The target is ribonuclease VapC from Thermaceae.

Target sequence: MIPPFLDTSALVKRYDPHEPGGSEVRALLEGAKAVLVSSLAIVEAVSAFRIKERQGVFTPEEVHLAVEALEAHAALQYRSVPPRPPVLREAKRLLLRHKLRAYDALHLATALVVARVGGLHPQELPFWTADEEQAKAAEAEGLAVRRV

Starting minibinder sequence: KKKKRSSSQIKFYSFIALLFFEQQGVYLSEEQAEKLKEAIEEDENFDPYSVEDLLKLMEKVLQ

Computed backbone of the complex, before any changes:
Amino acid sequence: MIPPFLDTSALVKRYDPHEPGGSEVRALLEGAKAVLVSSLAIVEAVSAFRIKERQGVFTPEEVHLAVEALEAHAALQYRSVPPRPPVLREAKRLLLRHKLRAYDALHLATALVVARVGGLHPQELPFWTADEEQAKAAEAEGLAVRRV
Amino acid sequence: KKKKRSSSQIKFYSFIALLFFEQQGVYLSEEQAEKLKEAIEEDENFDPYSVEDLLKLMEKVLQ
Repeated sequence: MIPPFLDTSALVKRYDPHEPGGSEVRALLEGAKAVLVSSLAIVEAVSAFRIKERQGVFTPEEVHLAVEALEAHAALQYRSVPPRPPVLREAKRLLLRHKLRAYDALHLATALVVARVGGLHPQELPFWTADEEQAKAAEAEGLAVRRV
Repeated sequence: KKKKRSSSQIKFYSFIALLFFEQQGVYLSEEQAEKLKEAIEEDENFDPYSVEDLLKLMEKVLQ
């Protein structure tokens, strides 16, 4: 079975019990042997945890525990894809075609390059996102989109 | 009945294995990468999503 690809908006829901859609993301990821992400998603998740701390949603201990869990998952379960030149070129193409922020385009580009390099049709790769503009762009590019 | 895996499966499984190897700090030569593809093709039961199978494969390819 092809592993799911998650952008940061979907991935962070694993680590915040109060996020809408969190139960669905946790069920997905607890059942998955492998998960595809951009390496940027790991960095962005840490930033998101710190933002939640500044907002009073997370305590400093909760940030620490979330980072520990994230790193443990990344070591064994997450297959992180760095933004190498083919991803950068694809992201530029996507920004010229879709209403996306740069980092959103990098996640979508990563998924499309993974499908291409892996010899998959885009519709074979599940793409999970909580962002509607991302979901629309991913659908237009032919990925099997899952909205959370 | 010697081959069960398509060329596309071998390509994707090799990609997944290389991602895992890179995360472990392991980088293959071109010769080792060909050895990886051969090993995946020869092992009908290889699970590319299993950490145990990936570690065994890594050890075999680095011999």

All structures and outcomes here were computed, not measured, with each effect judged by comparing predicted interfaces.

## Design 1

The binder received threonine in place of Lys11, leucine in place of Phe12 and aspartate in place of Val51. Lys11 had rested on target Gly118, Phe12 on target Ile2, Pro3, Gly118 and Leu120, and Val51 on target Leu76. Predicted binding was far weaker, and the starting design remained the template. No reliable pose emerged. Shrinking one hydrophobic side chain and charging another probably cost nonpolar contact, though no edit could be blamed alone.

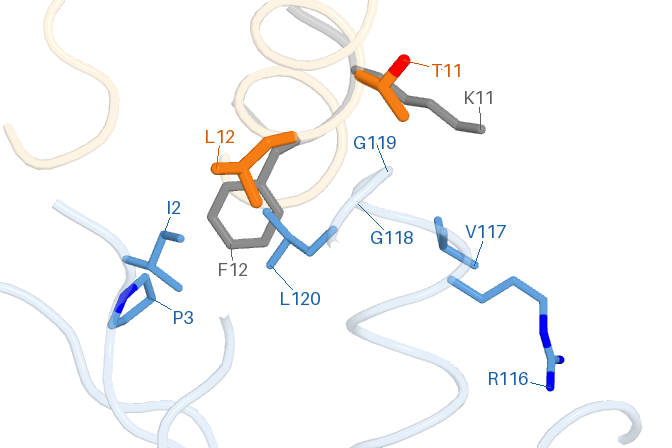
Leucine in place of Phe12 and threonine in place of Lys11 near target Ile2, Pro3, Gly118 and Leu120, with old side chains gray, new ones orange and target residues blue. Throughout, dashed lines are the polar contacts of just the one model drawn; a bond that most other predictions lack is treated as absent in the text.

## Design 2

In the binder's first helix, asparagine went in place of Leu19, which had touched target Val81, and glutamine in place of Glu22, which had formed a salt bridge with target Arg84. The calculation strongly disfavored the pair, and neither was kept. The binder could not be placed with confidence, plausibly because the amides supplied neither a hydrophobic surface nor a negative charge.

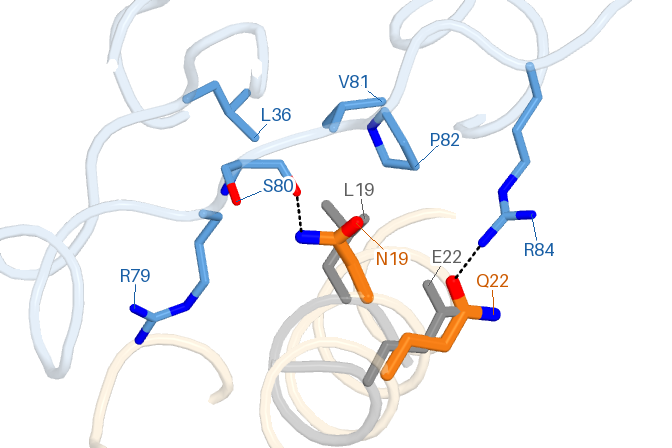
Asparagine in place of Leu19 and glutamine in place of Glu22, near target Val81 and Arg84.

## Design 3

The binder took tyrosine in place of Phe20, glutamate in place of Asp47 and isoleucine in place of Leu54. Phe20 had lain against target Arg79, which Leu54 only grazed, and Asp47 had paired with target Lys33. These edits were predicted to weaken binding greatly and were dropped. All were conservative, and without a dependable pose, contacts could not explain the loss.

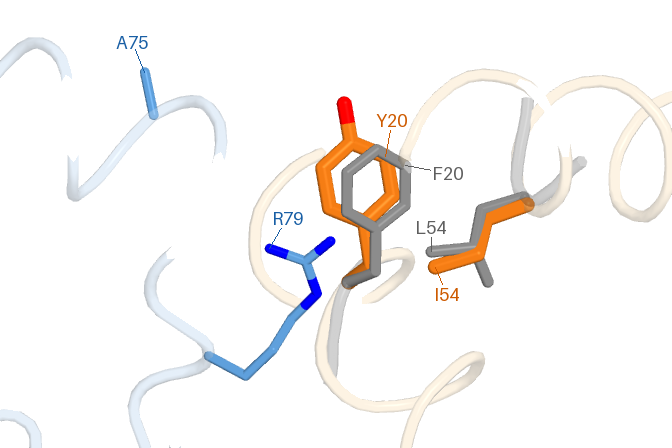
Tyrosine in place of Phe20 and isoleucine in place of Leu54, near target Ala75 and Arg79.

## Design 4

Serine in place of Lys11 and arginine in place of Leu19 changed the binder residues that had met target Gly118 and Val81, respectively. Predicted binding fell sharply, so the template stood. The pose was uncertain. Arginine may have been a poor match for a hydrophobic spot flanked by the target's own Arg79 and Arg84.

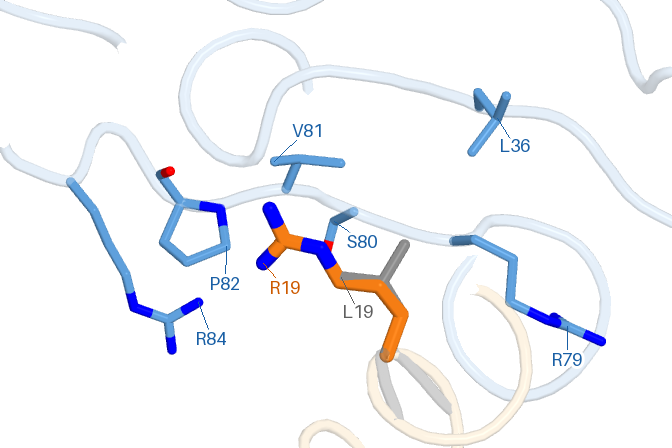
Arginine in place of Leu19, laid onto the template's pose near target Arg79, Val81 and Arg84.

## Design 5

Glutamate went in place of Gln9 in the binder's first helix, and threonine in place of Ser50 in a loop. Neither old residue had made consistent contact with the target. The calculation favored this design, which became the template. Thr50 brushed target Lys33, while Glu9 found no steady partner. So light a contact did little to explain the gain.

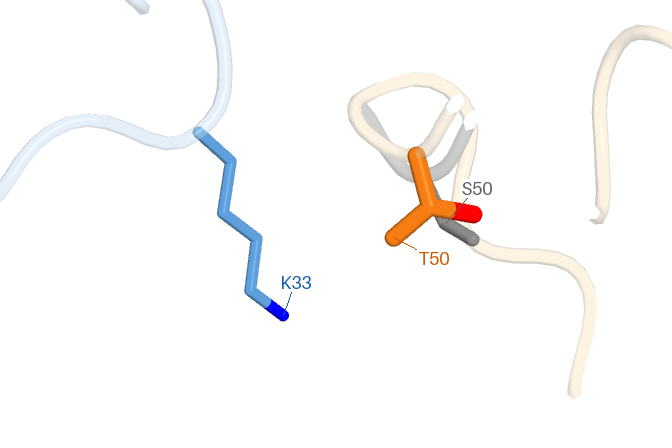
Threonine in place of Ser50, beside target Lys33.

## Design 6

The binder's first helix received lysine in place of Ser8 and glutamine in place of Lys11. Lys11 had rested on the target loop at Gly118 and Gly119, which Ser8 only skimmed. Predicted binding was stronger, and both edits joined the template.

Lys8 lay against target Leu120 and formed a salt bridge with target Glu124. Gln11 kept the glycine contacts and hydrogen-bonded to the backbone of target Val117, while binder Phe15 gained contact with target Gly118. Either the new charge pair or the backbone bond could account for the improvement.

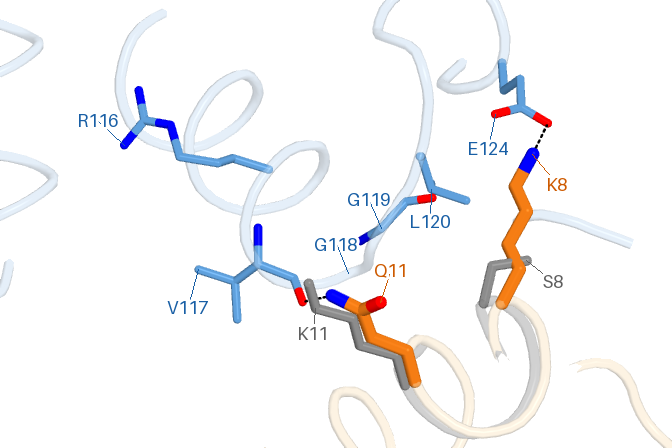
Lysine in place of Ser8 and glutamine in place of Lys11, near target Val117 to Leu120 and Glu124.

## Design 7

The binder edits were histidine in place of Gln11 and valine in place of Ile16. Gln11 had bonded to target Val117 and covered Gly118 and Gly119, while Ile16 had lightly touched target Leu36. The pair was predicted to weaken binding and was set aside.

His11 kept the backbone bond but lost target Gly119, and Val16 had no steady contact. Those losses may have outweighed new contacts with target Arg79, made by binder Leu19 and the backbone of binder Tyr49.

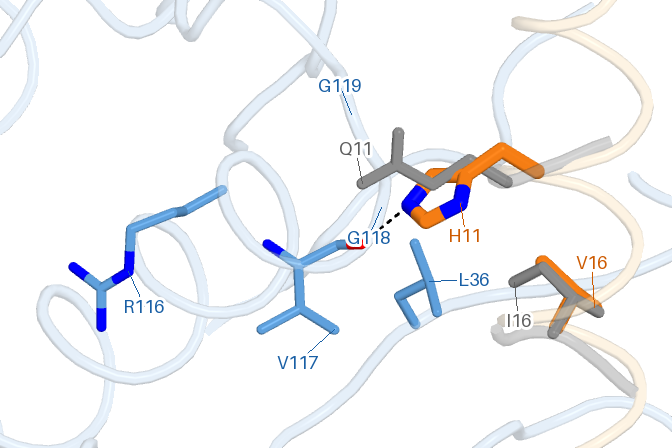
Histidine in place of Gln11 and valine in place of Ile16, near target Leu36 and Val117 to Gly119.

## Design 8

This binder carried tryptophan in place of Phe15, glutamate in place of Phe20 and leucine in place of Asp47. Phe15 had covered target Val114, Val117 and Gly118, Phe20 had leaned on target Arg79, and Asp47 had paired with target Lys33. The design was heavily disfavored by the calculation and went no further. No trustworthy pose was found. Crowding by tryptophan, loss of an aromatic face and removal of a salt bridge were all possible causes.

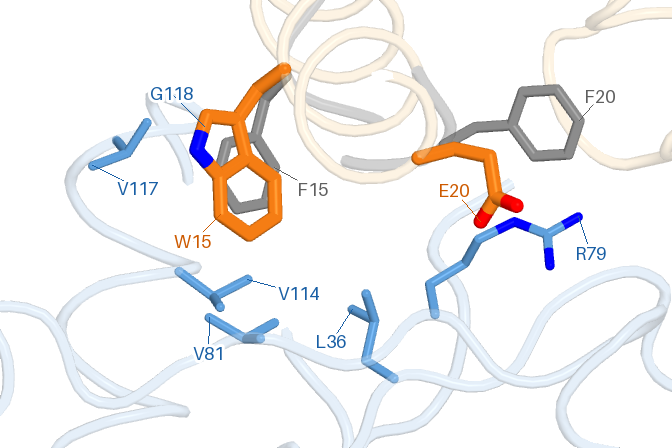
Tryptophan in place of Phe15 and glutamate in place of Phe20, near target Arg79, Val114 and Val117.

## Design 9

The binder took arginine in place of Gln11, leucine in place of Phe15 and isoleucine in place of Ala39. Gln11 had engaged target Val117 to Gly119, and Phe15 target Val114, Val117 and Gly118. Ala39, in the second helix, had no regular target partner. Together the edits were predicted to strengthen binding, giving a new template.

Arg11 hydrogen-bonded to the backbones of target Arg116 and Val117 while keeping the glycine contacts. Leu15 still met the target valines, and Ile39 stayed off the interface. Arginine's long reach and hydrogen-bond donors probably suited the exposed carbonyls at the end of this target helix, but its contribution was not isolated.

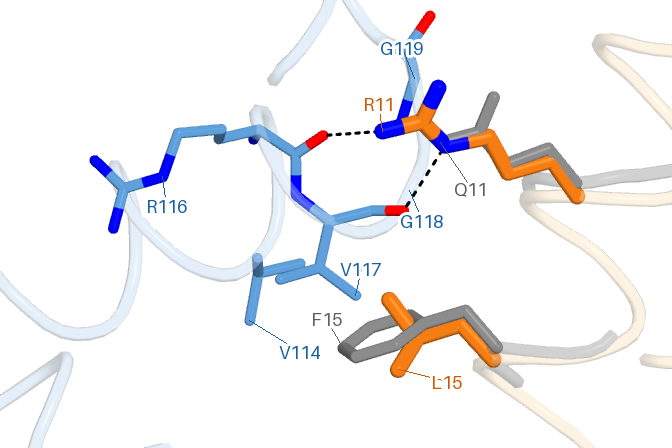
Arginine in place of Gln11 and leucine in place of Phe15, near target Val114 and Arg116 to Gly119.

## Design 10

Glutamine went in place of Arg11, and glutamate in place of Leu54 in the binder's third helix. Arg11 had bonded to target Arg116 and Val117, and Leu54 had grazed target Arg79. Predicted binding was weaker, leaving the template unchanged.

Gln11 held the bond to target Val117 but not to Arg116, Glu54 only brushed target Arg79, and binder Gln23 gained a bond to the backbone of target Ala74. The lost bond may have mattered, or leucine may have helped support the binder's own fold.

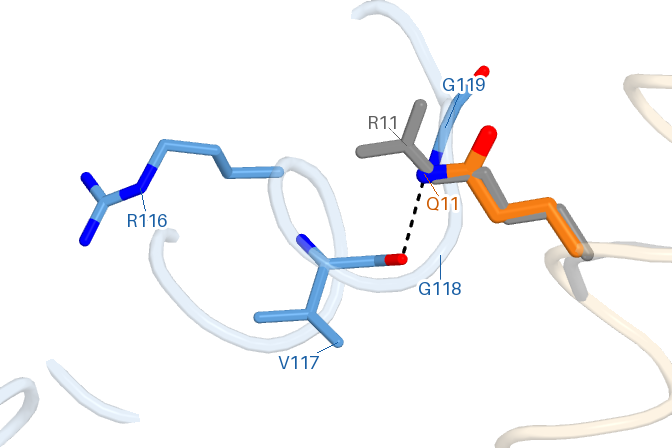
Glutamine in place of Arg11, near target Arg116 to Gly119.

## Design 11

Glutamine in place of Arg11 was combined with leucine in place of Tyr13 and isoleucine in place of Phe46. Of these binder residues, only Arg11 had steadily touched the target, from Arg116 to Gly119. Predicted binding was essentially unchanged, and the template was retained.

Gln11 bonded to target Val117 and touched Gly118. Binder Lys8 gained contact with target Gly119, and binder Thr50 settled against target Lys33. Unless the other edits compensated, glutamine served about as well as arginine, which cast suspicion on Glu54 in the previous design.

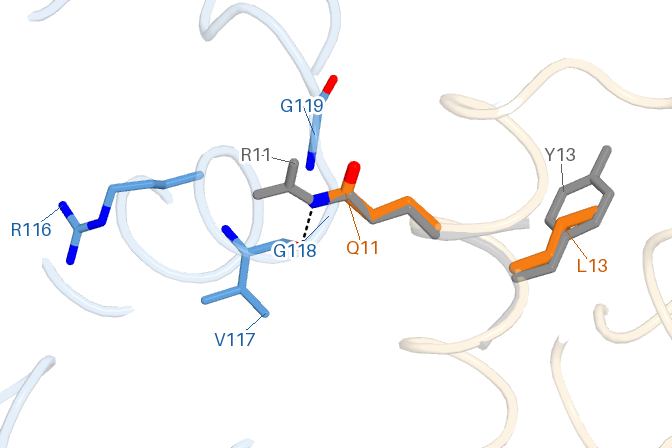
Glutamine in place of Arg11 and leucine in place of Tyr13, with target Arg116 to Gly119.

## Design 12

The binder received tryptophan in place of Ile16, which had skimmed target Leu36 and Arg79, and glutamate in place of Phe20, which had lain against that arginine. The calculation strongly disfavored the result, and it was discarded. The pose was unresolved. Tryptophan may have been too bulky, and a second large loss involving Glu20 suggested that an opposite charge could not replace the ring against target Arg79.

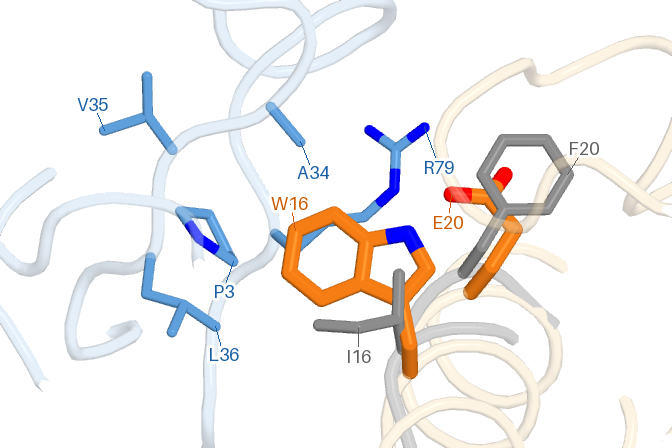
Tryptophan in place of Ile16 and glutamate in place of Phe20, near target Leu36 and Arg79.

## Design 13

The binder edits were valine in place of Gln23, which had hydrogen-bonded to the backbone of target Tyr78, and tyrosine in place of Asp47, the partner of target Lys33. Predicted binding was much weaker, and neither edit was adopted. No convincing pose remained, perhaps because valine's side chain cannot hydrogen-bond and tyrosine lacks the charge for a salt bridge.

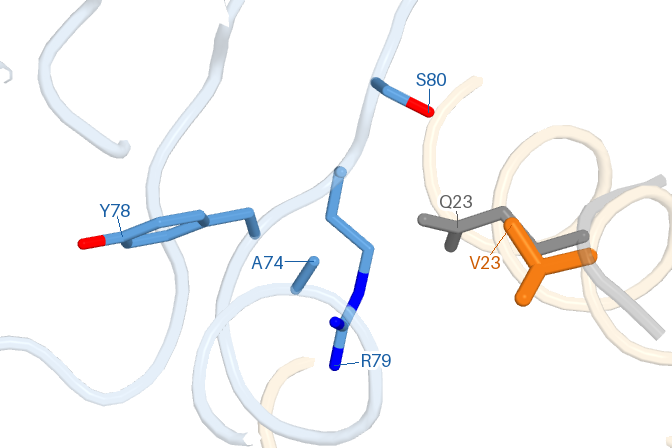
Valine in place of Gln23, near target Ala74 and Tyr78.

## Design 14

Isoleucine went in place of Leu15 and arginine in place of Ile16 in the binder's first helix. Leu15 had sat on target Val114 and Val117, while Ile16 had just reached target Leu36 and Arg79. The edits were predicted to weaken binding severely, so the template stayed. The binder's placement was unreliable. Arg16 may have been repelled by target Arg79, and isoleucine's branching may have fitted the valines poorly.

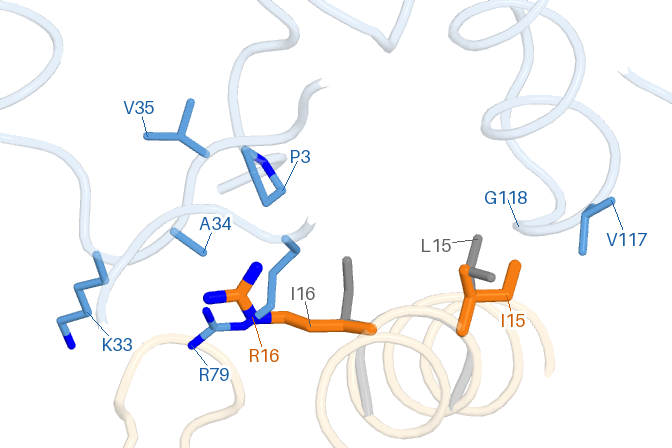
Isoleucine in place of Leu15 and arginine in place of Ile16, laid onto the template's pose near target Lys33, Arg79 and Val117.

## Design 15

This binder had threonine in place of Tyr27 in a loop, valine in place of Lys37 in the second helix and glutamate in place of Leu54. Only Leu54 had made even light regular contact with the target, at Arg79. The calculation disfavored the design by a wide margin, and it was not kept.

Glu54 nevertheless formed a salt bridge with target Arg79, while Thr27 and Val37 remained off the interface. Binder Ile16 closed onto target Leu36 and Arg79, and binder Gln23 bonded to target Ala74, but binder Tyr49 lost its bond to the backbone of target Met1. These contacts did not explain so large a drop, and the binder's own fold may have suffered.

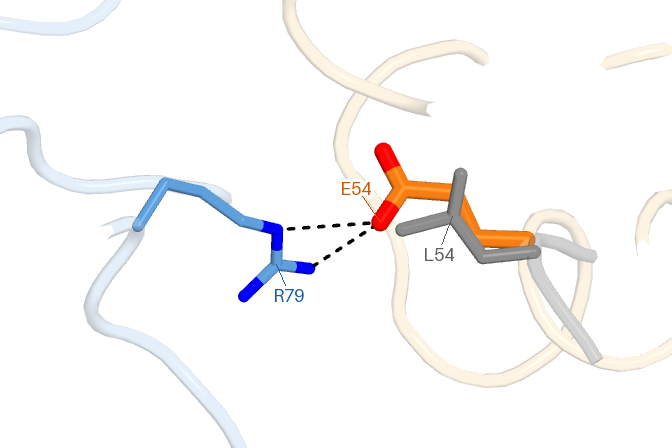
Glutamate in place of Leu54, beside target Arg79.

## Design 16

The binder took leucine in place of Arg11 and methionine in place of Phe12. Arg11 had bonded to target Arg116 and Val117, and Phe12 had spanned target Ile2, Pro3, Gly118 and Leu120. Predicted binding was far weaker, and the template held.

Leu11 touched only target Gly118, and Met12 lost target Ile2 and Pro3, although binder Ile16 moved against target Arg79. The likely costs were the missing backbone bonds and the ring that had linked the target's N-terminus to its glycine loop.

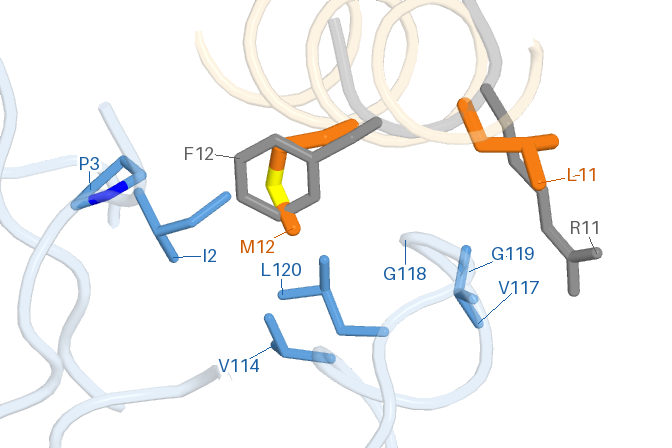
Leucine in place of Arg11 and methionine in place of Phe12, near target Ile2, Pro3, Gly118 and Leu120.

## The final template

Design 9 was the best overall, with far stronger predicted binding than the start. It carried lysine in place of Ser8, glutamate in place of Gln9, arginine in place of Lys11, leucine in place of Phe15, isoleucine in place of Ala39 and threonine in place of Ser50.

Final sequence: KKKKRSSKEIRFYSLIALLFFEQQGVYLSEEQAEKLKEIIEEDENFDPYTVEDLLKLMEKVLQ

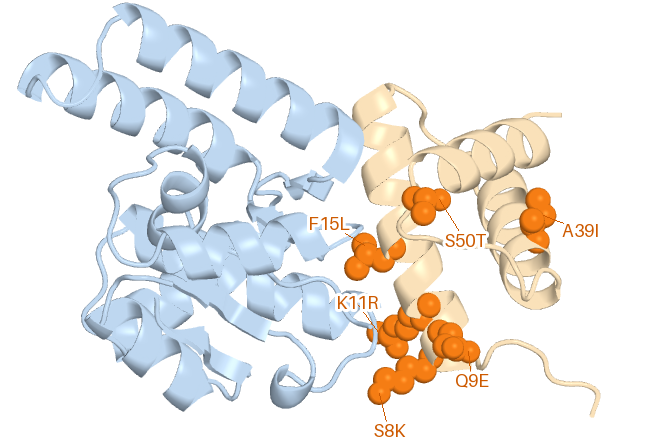
The whole final complex, with the target pale blue, the binder pale orange and side chains that differ from the start as orange spheres.

## What the predictions favored

The binder's first helix carried most of the confidently modelled interface. Around the target's glycine loop, the predictions favored lysine at binder position 8, facing target Glu124, and a long hydrogen-bond donor at 11, arginine or glutamine, facing the target backbone. They favored phenylalanine at binder position 12, between target Pro3 and Leu120, and accepted leucine or phenylalanine at 15, against target Val114 and Val117.

Farther along, the favored binders kept hydrophobic Leu19 on target Val81, aromatic Phe20 on target Arg79, acidic Glu22 at target Arg84 and the Gln23 amide at the backbone of target Tyr78. Beyond that helix, binder Asp47 paired with target Lys33, binder Tyr49 covered target Met1, Pro3, Lys33 and Ala34, and binder Val51 met target Leu76.

Because edits always came in groups, each preference is an inference. The predictions argued against charging binder positions 16, 19, 20, 51 or 54, even when a salt bridge resulted, and against giving up the ring at 12, the acids at 22 and 47 or the amide at 23.